Client: The target is small ribosomal subunit protein bS16 from the Parcubacteria group.

Target sequence: MLVIRLQRIGKKHQAVFRIVLQDSRWKPQGKALEMLGFYNPHSKEKQIQTERVKFWISKGAQPSPTLHNMFVDAGIVTGEKVKHWQPKKGQAGKAKTEAKAEPVKEKIVAEASPAEVAS

Starting minibinder: GNGEYLLTPRQGYEFQDQLAGVLIKAAENGRVDIAELREIVENFRLVVQSERADELYAKIDELFSKLDNGEISEEDAAYDIVDLMYDFIDEMFQ

Here is the predicted structure of the unmutated complex.
């Protein structure tokens, strides 16, 4: 399965995150299939290759929860923000409807051009 | 047990994503959510019960103690803890 995730680079206390396409089974520090951007939380600088991100999502790539929420804020995808996985009761979590309660299929905002809004 | 536990690649990415999220949200909010960071560490302890993680947890506990004593800032603690956990997870998959 292809995923879009954050890969840490940079020096100690200067973490910068690459936004990368990877196979979900590959090592976190493994090679990326494609570099899709970066985010520097220290400087707040970020760059997202919006068209490539939309392309891979349309092909079934799954963005990580943090990236999904970032993409919602940026208008790249639509939908509700998600919470990270956590074991609700230690590890014996409810295995309830996780397979069914997955978010509805996100629509890519193909033409979320803000140019139409002149304000 | 008392043996070493390994993360699956998916679990490793899930923890790293949460750690990155702490720093990203802190940059946007102007403050670290220390409670979220503690929760991530506690969840990690539930999954990774390896003797190799004992040193990691000791270092993290020391950093939280320094934070509580005012010896380091929330930002320094968060960067240090994220660095430690990211590196530990990366080493599990070398």
């Amino acid at each position: 399965m292809l995923v879009i995730r954050l890969q840490r680079i940079g020096k100690k206390h200067q973490a910068v995150f690459r936004i990368v396409l990877q196979d979900s089974r590959w090592k976190p520090q493994g090679k990326a299939l494609e570099m899709l951007g970066f985010y520097n939380p220290h400087s707040k600088e970020k760059q997202i290759q919006t068209e490539r991100v939309k392309f891979w999502i349309s092909k079934g790539a799954q963005p990580s929860p943090t990236l999904h929420n970032m993409f919602v804020d940026a208008g790249i995808v639509t939908g509700e923000k998600v919470k990270h996985w956590q074991p609700k009761k230690g590890q014996a979590g409810k295995a309830k409807t996780e397979a069914k309660a997955e978010p509805v299929k996100e629509k890519i905002v193909a033409e979320a051009s803000p140019a139409e809004v002149a304000s | 047990g008392n043996g070493e536990y390994l993360l699956t690649p998916r679990q490793g990415y899930e923890f790293q994503d949460q750690l990155a999220g702490v720093l990203i949200k802190a940059a946007e909010n102007g403050r670290v959510d220390i409670a979220e960071l503690r929760e991530i560490v506690e969840n990690f302890r539930l999954v990774v019960q390896s003797e190799r993680a004992d040193e990691l947890y000791a270092k993290i506990d020391e950093l939280f103690s320094k934070l509580d004593n005012g010896e380091i800032s929330e930002e320094d603690a968060a960067y240090d803890i994220v660095d430690l956990m990211y590196d530990f997870i990366d080493e599990m998959f070398q």

Consultant: The structures and binding changes all come from a computer model judging predicted interfaces, not from measurement.

Client: What does D17E do to the binder?

Consultant: It is predicted to be deleterious. D17, on the binder's first helix, hydrogen-bonds to target S64, T66 and H84. Glutamate keeps the bonds to S64 and T66 but loses H84, and the binder shifts. The extra carbon probably overshoots this polar site. The starting design remains the parent.

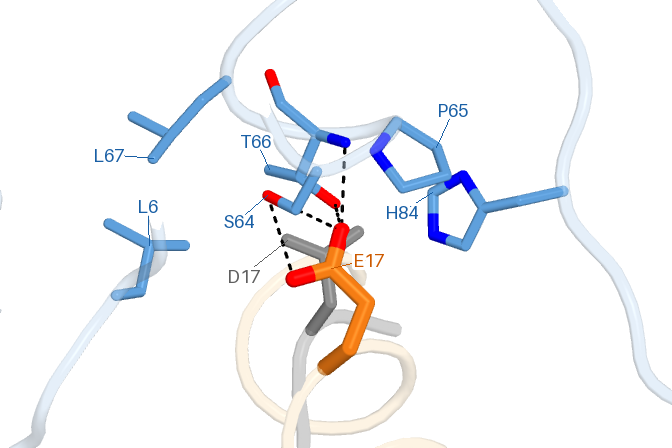
D17E beside target S64, T66 and H84, with the old side chain gray, the new one orange and the target blue. Each close-up shows one of several predicted models, with close polar atoms joined by dashes; the text counts only contacts that most of the models share.

Client: What about P9A/D17V/Y86V?

Consultant: Predicted affinity decreases sharply, and no reliable complex emerges. Binder P9 only grazes the target, but valine can neither make D17's side-chain hydrogen bonds nor match Y86's reach toward target R8 and F17. Either loss could matter.

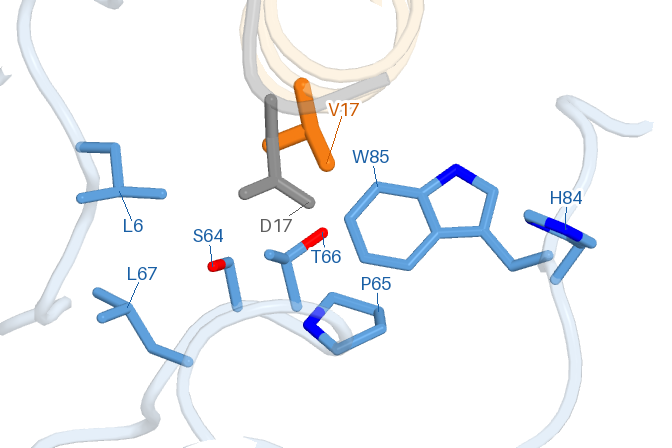
D17V near target S64, T66 and H84.

Client: And Y13D/Y86F?

Consultant: This pair is expected to enhance affinity and becomes the parent. On the first helix, Y13 hydrogen-bonds to target R5 and the W26 backbone and lies against K27 and P28. Aspartate trades all that for a salt bridge to R5, a natural charge match. On the fourth helix, F86 covers target R8 and F17 as tyrosine does, and binder D90 gains a salt bridge to R8.

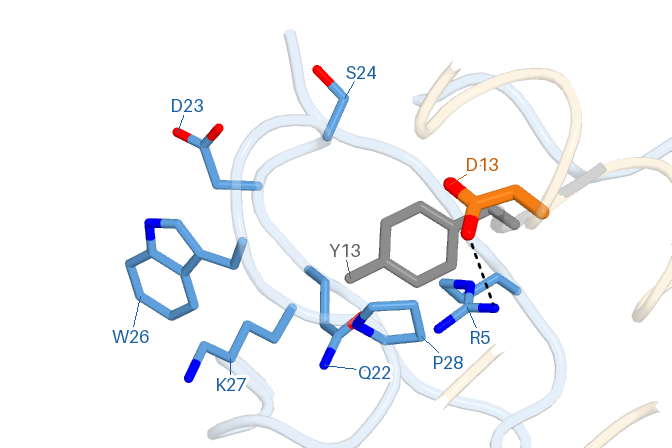
Y13D with target R5, W26, K27 and P28.

Client: How does D17S/L46F compare with that parent?

Consultant: It is predicted to diminish binding greatly. Serine keeps only its backbone hydrogen bond to target T66, apparently too short to replace the carboxylate. On the second helix, L46 is peripheral and phenylalanine finds no lasting partner. The binder moves, and its D90 loses target R8.

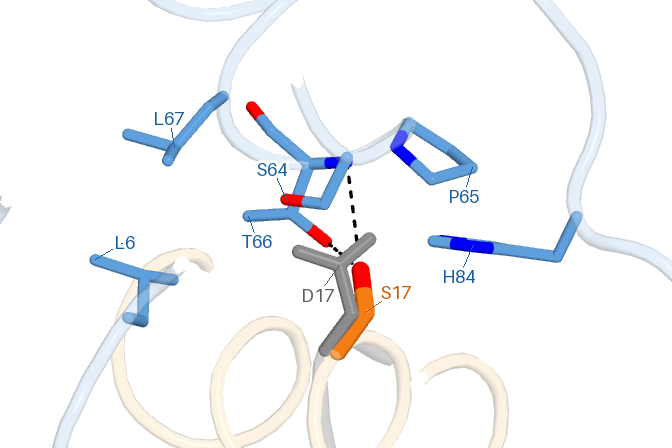
D17S near target S64 and T66.

Client: Next is D17N/L23I.

Consultant: Predicted affinity decreases. Asparagine bonds to target S64 and the L6 backbone, but its side chain lets go of T66 and the binder shifts. On the first helix, I23 touches target F17 and P41 just as leucine does. That points toward the lost carboxylate, though the two mutations aren't separated.

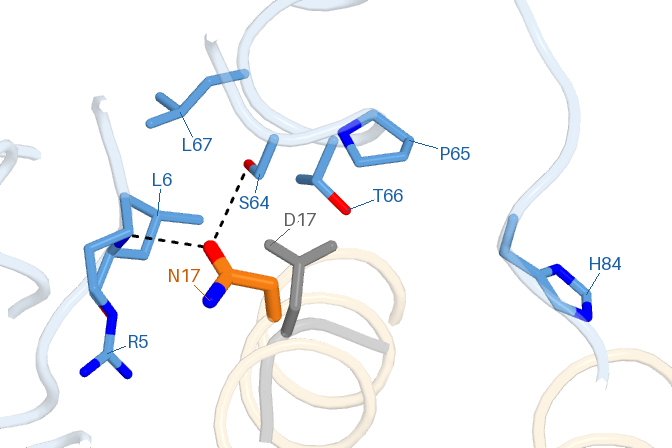
D17N among target L6, S64 and T66.

Client: What happens with F86Y?

Consultant: The reversal is predicted to be neutral, so the parent keeps F86. Either ring rests on target R8 and F17, and the hydroxyl adds no bond. This suggests that Y13D supplies the earlier gain.

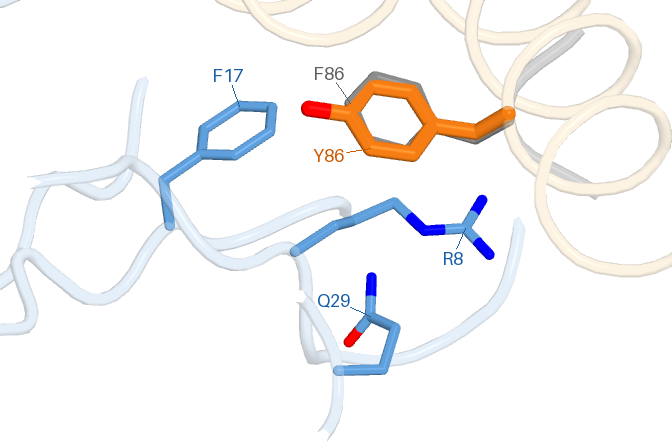
F86Y with target R8, F17 and Q29.

Client: And L23M/L46D?

Consultant: That candidate is expected to reduce affinity. L23 bridges target F17 and P41, while methionine touches only F17. D46 has no stable partner, and binder E14, F15 and Q18 lose their contacts with target W85. Poorer nonpolar fit at 23 or the new charge at 46 could be responsible.

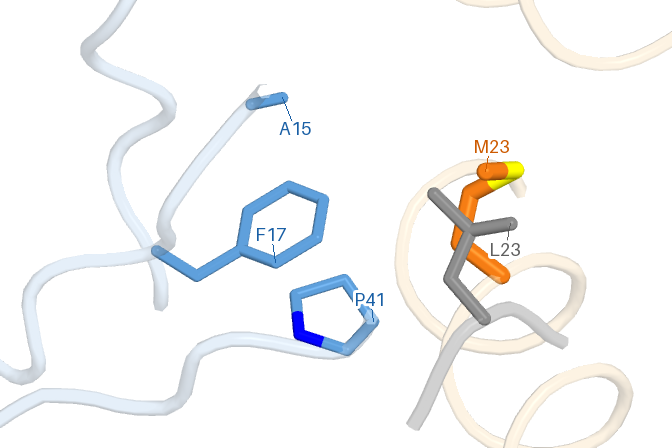
L23M near target F17 and P41.

Client: What does F15I do?

Consultant: Predicted affinity is essentially unchanged, and F15 stays. Both side chains lean on target W85 from the first helix, so a nonpolar group seems sufficient without a ring. Binder Q18 loses its bond to the W85 backbone at no evident cost.

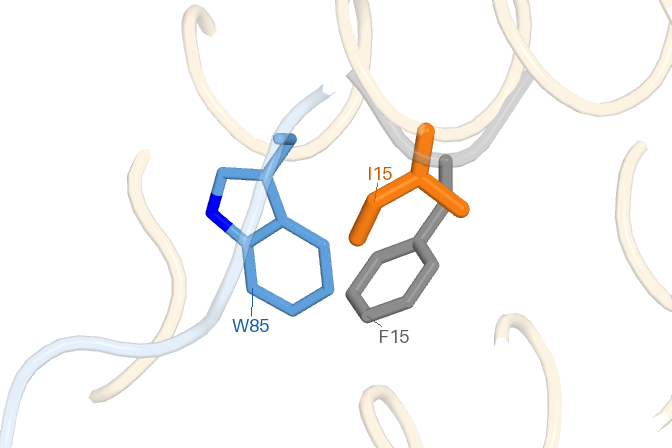
F15I beside target W85.

Client: How about A27Y?

Consultant: It is predicted to be deleterious. A27, late in the first helix, sits against target Y39, P41 and K44. Tyrosine keeps these neighbors, reaches K46 and bonds to the K44 backbone. The contacts don't explain the decline, although bulk may be awkward here.

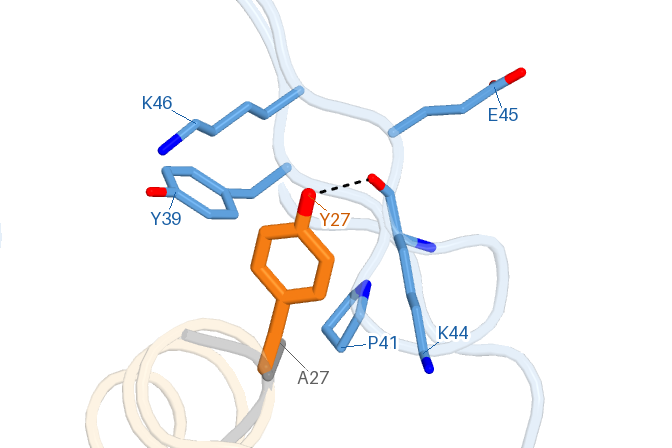
A27Y among target Y39, P41, K44 and K46.

Client: And D17W/D83N?

Consultant: Predicted affinity decreases steeply, with no dependable binding arrangement. Tryptophan puts a large ring where a small acid bonds to target S64 and T66. On the fourth helix, asparagine removes the charge that D83 pairs with target R8. Both are plausible causes.

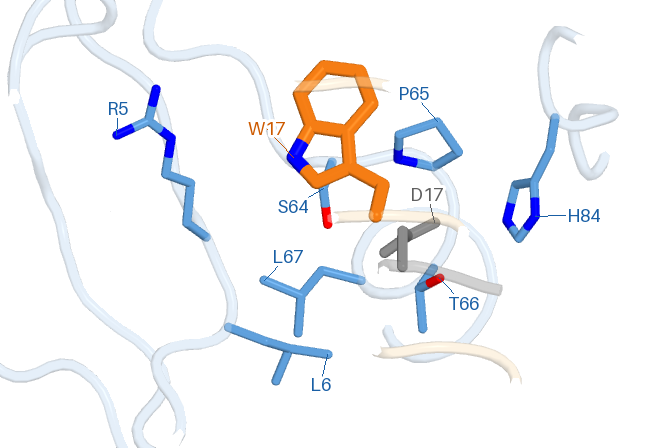
D17W near target R5, S64 and T66.

Client: What about D13K/E28Q/E75W?

Consultant: This set is expected to reduce affinity severely, and the model cannot place the binder with confidence. Lysine would face target R5 with a like charge. Binder E28 bonds to target Y39 and forms a salt bridge with K46, which glutamine cannot do. E75 only skims target H42. Disrupted charge pairing is a likely cause.

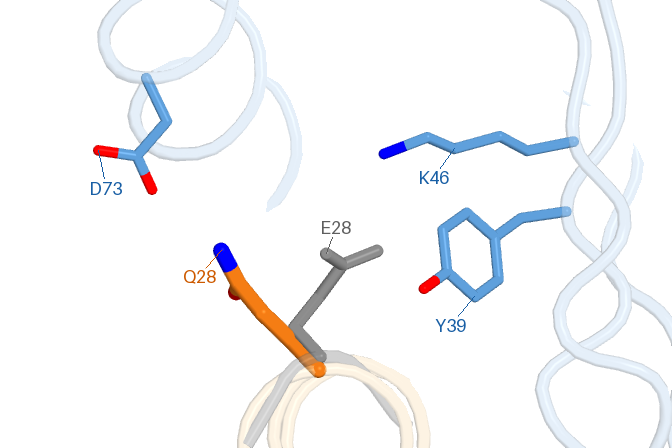
E28Q laid onto the parent's pose, near target Y39, K46 and D73.

Client: How does D17M fare?

Consultant: On its own, it is predicted to be strongly deleterious. Methionine touches target R5, L6 and S64 and retains the backbone bond to T66, but the side-chain hydrogen bonds vanish and the binder shifts. Nonpolar contact appears to be a poor substitute for them.

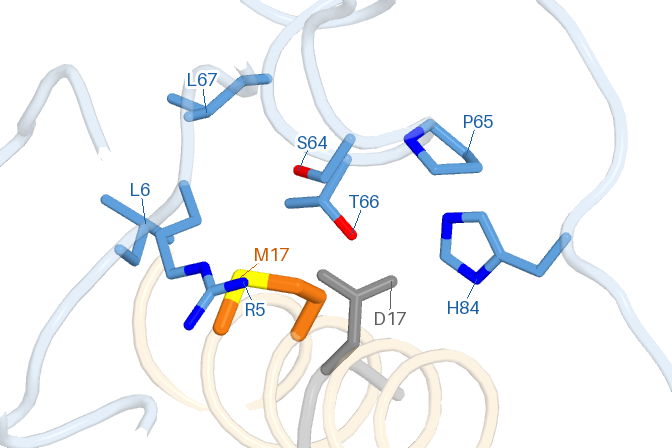
D17M among target R5, L6, S64 and T66.

Client: And R10K/A27L?

Consultant: The pair is predicted to diminish binding. Binder position 10 hardly engages the target with either residue. L27 keeps target P41 but exchanges Y39 and K44 for H42, while binder Y79 loses its bond to the H42 backbone. Together with A27Y, this hints that position 27 prefers to stay small.

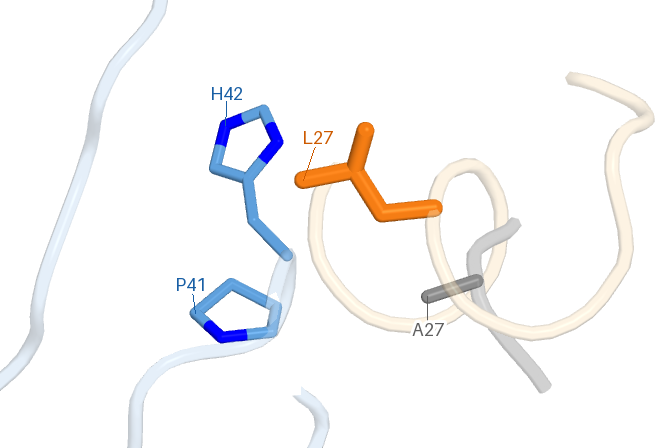
A27L near target P41 and H42, with the old binder laid onto the new pose.

Client: What does E14Q/Q49R/D90N give?

Consultant: Predicted affinity increases, making this the parent. Binder Q14 rests on target W85 as glutamate does, and R49, in a loop, has no regular partner. The binder shifts, and both its positions 87 and 90 lose salt bridges to target R8. These contacts don't account for the gain, and no single mutation can be credited.

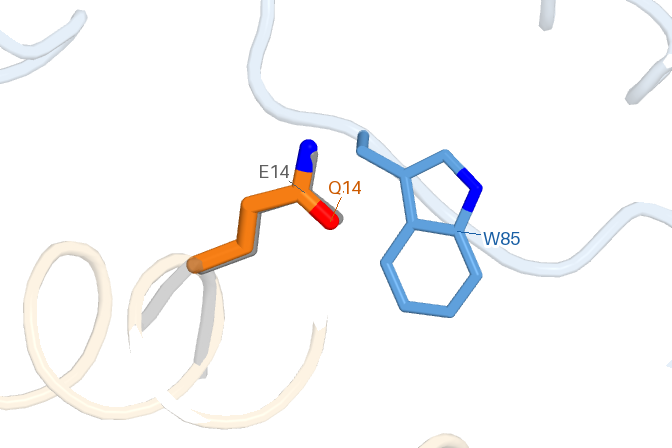
E14Q beside target W85, with the old binder laid onto the new pose.

Client: From there, what about D17V/Q94E?

Consultant: It is predicted to be highly deleterious, leaving no trustworthy pose. Q94, at the binder's end, only brushes target K27. Valine's inability to bond to target S64 and T66 through its side chain is the likelier problem.

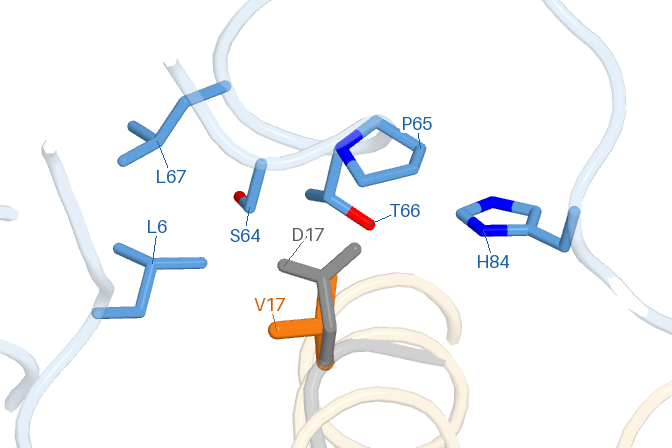
D17V laid onto the parent's pose, near target S64 and T66.

Client: And Q11E/D17S/D83N?

Consultant: Predicted affinity decreases drastically, and the complex is too uncertain to read. In the parent, Q11 touches target W85, D17 holds S64 and T66, and D83 pairs with R8 and bonds to the H13 backbone. Removing both aspartates probably costs too much polar anchoring.

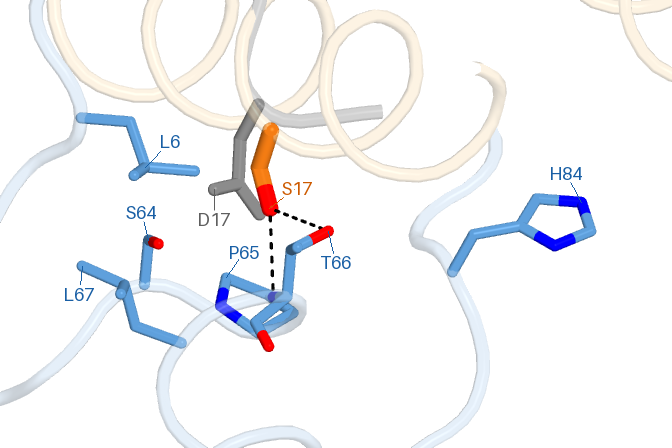
D17S with target S64, T66 and H84.

Client: What does P9Y do?

Consultant: It is predicted to boost binding and is carried forward. P9, early in the first helix, has no consistent contact, whereas tyrosine lies across target W26, K27 and P28. As the binder shifts, its D13 nestles against target R5 and P28, and its Q16 bonds to target Q29. The ring plausibly recovers the surface that Y13D leaves uncovered.

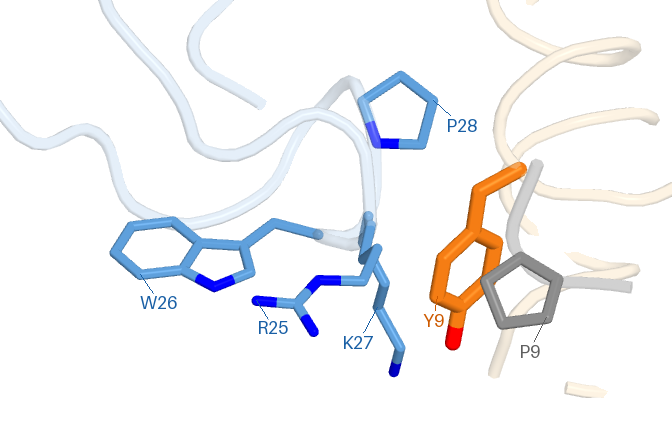
P9Y with target W26, K27 and P28.

Client: How about D17E/N43R/F86Y?

Consultant: The combination is expected to reduce affinity substantially. E17 still bonds to target S64 and T66, but the binder is repositioned. On the second helix, R43 gives up asparagine's contact with target P87, and Y86 leaves target F17. D17E is already unfavorable alone, and the others may add to the cost.

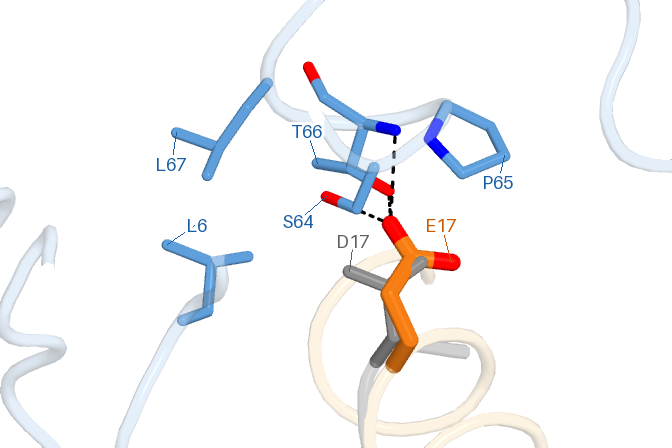
D17E near target S64, P65 and T66.

Client: And L6K/Q14Y/F93L?

Consultant: These are predicted to be neutral together, so the parent stands. Binder position 6 stays peripheral. Y14 gains a bond to the target's W85 backbone while binder Q18 loses one. L93 keeps target P28 but drops the backbone bond to K27. Gains and losses may cancel.

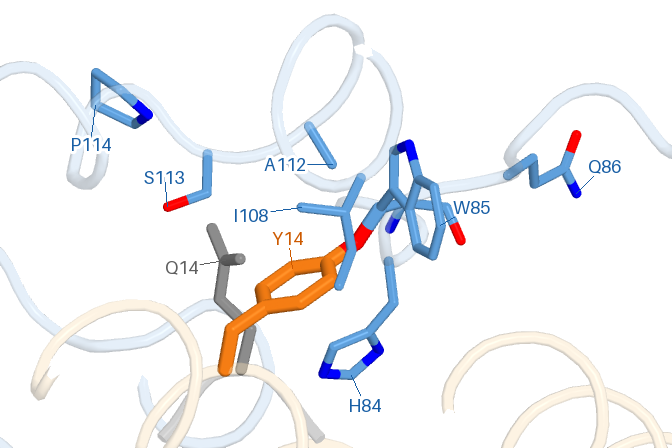
Q14Y near target H84, W85 and Q86.

Client: Which design is best overall?

Consultant: The one carrying P9Y/Y13D/E14Q/Q49R/Y86F/D90N. Its predicted affinity is far above the starting design's, and its modelled interface is confident.

Final sequence: GNGEYLLTYRQGDQFQDQLAGVLIKAAENGRVDIAELREIVENFRLVVRSERADELYAKIDELFSKLDNGEISEEDAAYDIVDLMFDFINEMFQ

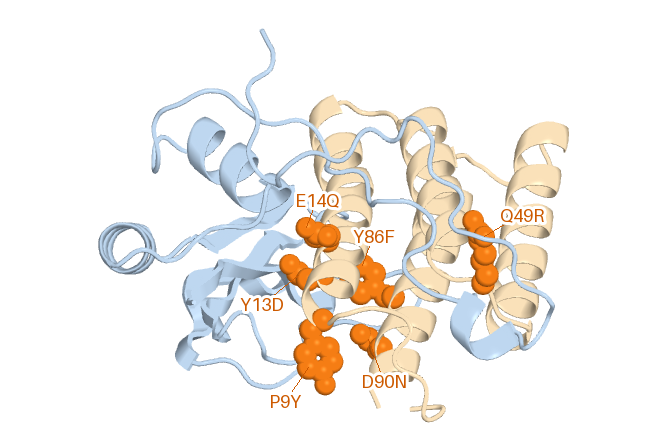
The final complex, with the target pale blue, the binder pale orange and side chains that differ from the start as orange spheres.

Client: What does this target want from a binder?

Consultant: Above all, the predictions favor aspartate at binder position 17, hydrogen-bonded to target S64 and T66. Every candidate replacing it fares worse, even with glutamate. They also favor aspartate at 13 facing target R5, and tyrosine at 9 covering W26, K27 and P28. D83 pairs with target R8 and seems worth keeping, though it is never changed alone, while the salt bridges from binder 87 and 90 appear dispensable.

Around target F17 and P41, the favored arrangement is leucine at 23, a small residue at 27 and an aromatic ring at 86. Position 15 accepts phenylalanine or isoleucine. Binder Q14, R49 and N90 are supported only as a group.

The predictions argue against replacing D17, enlarging position 27 and, more tentatively, putting a positive charge opposite target R5. Extra contacts alone are no guarantee of better predicted binding.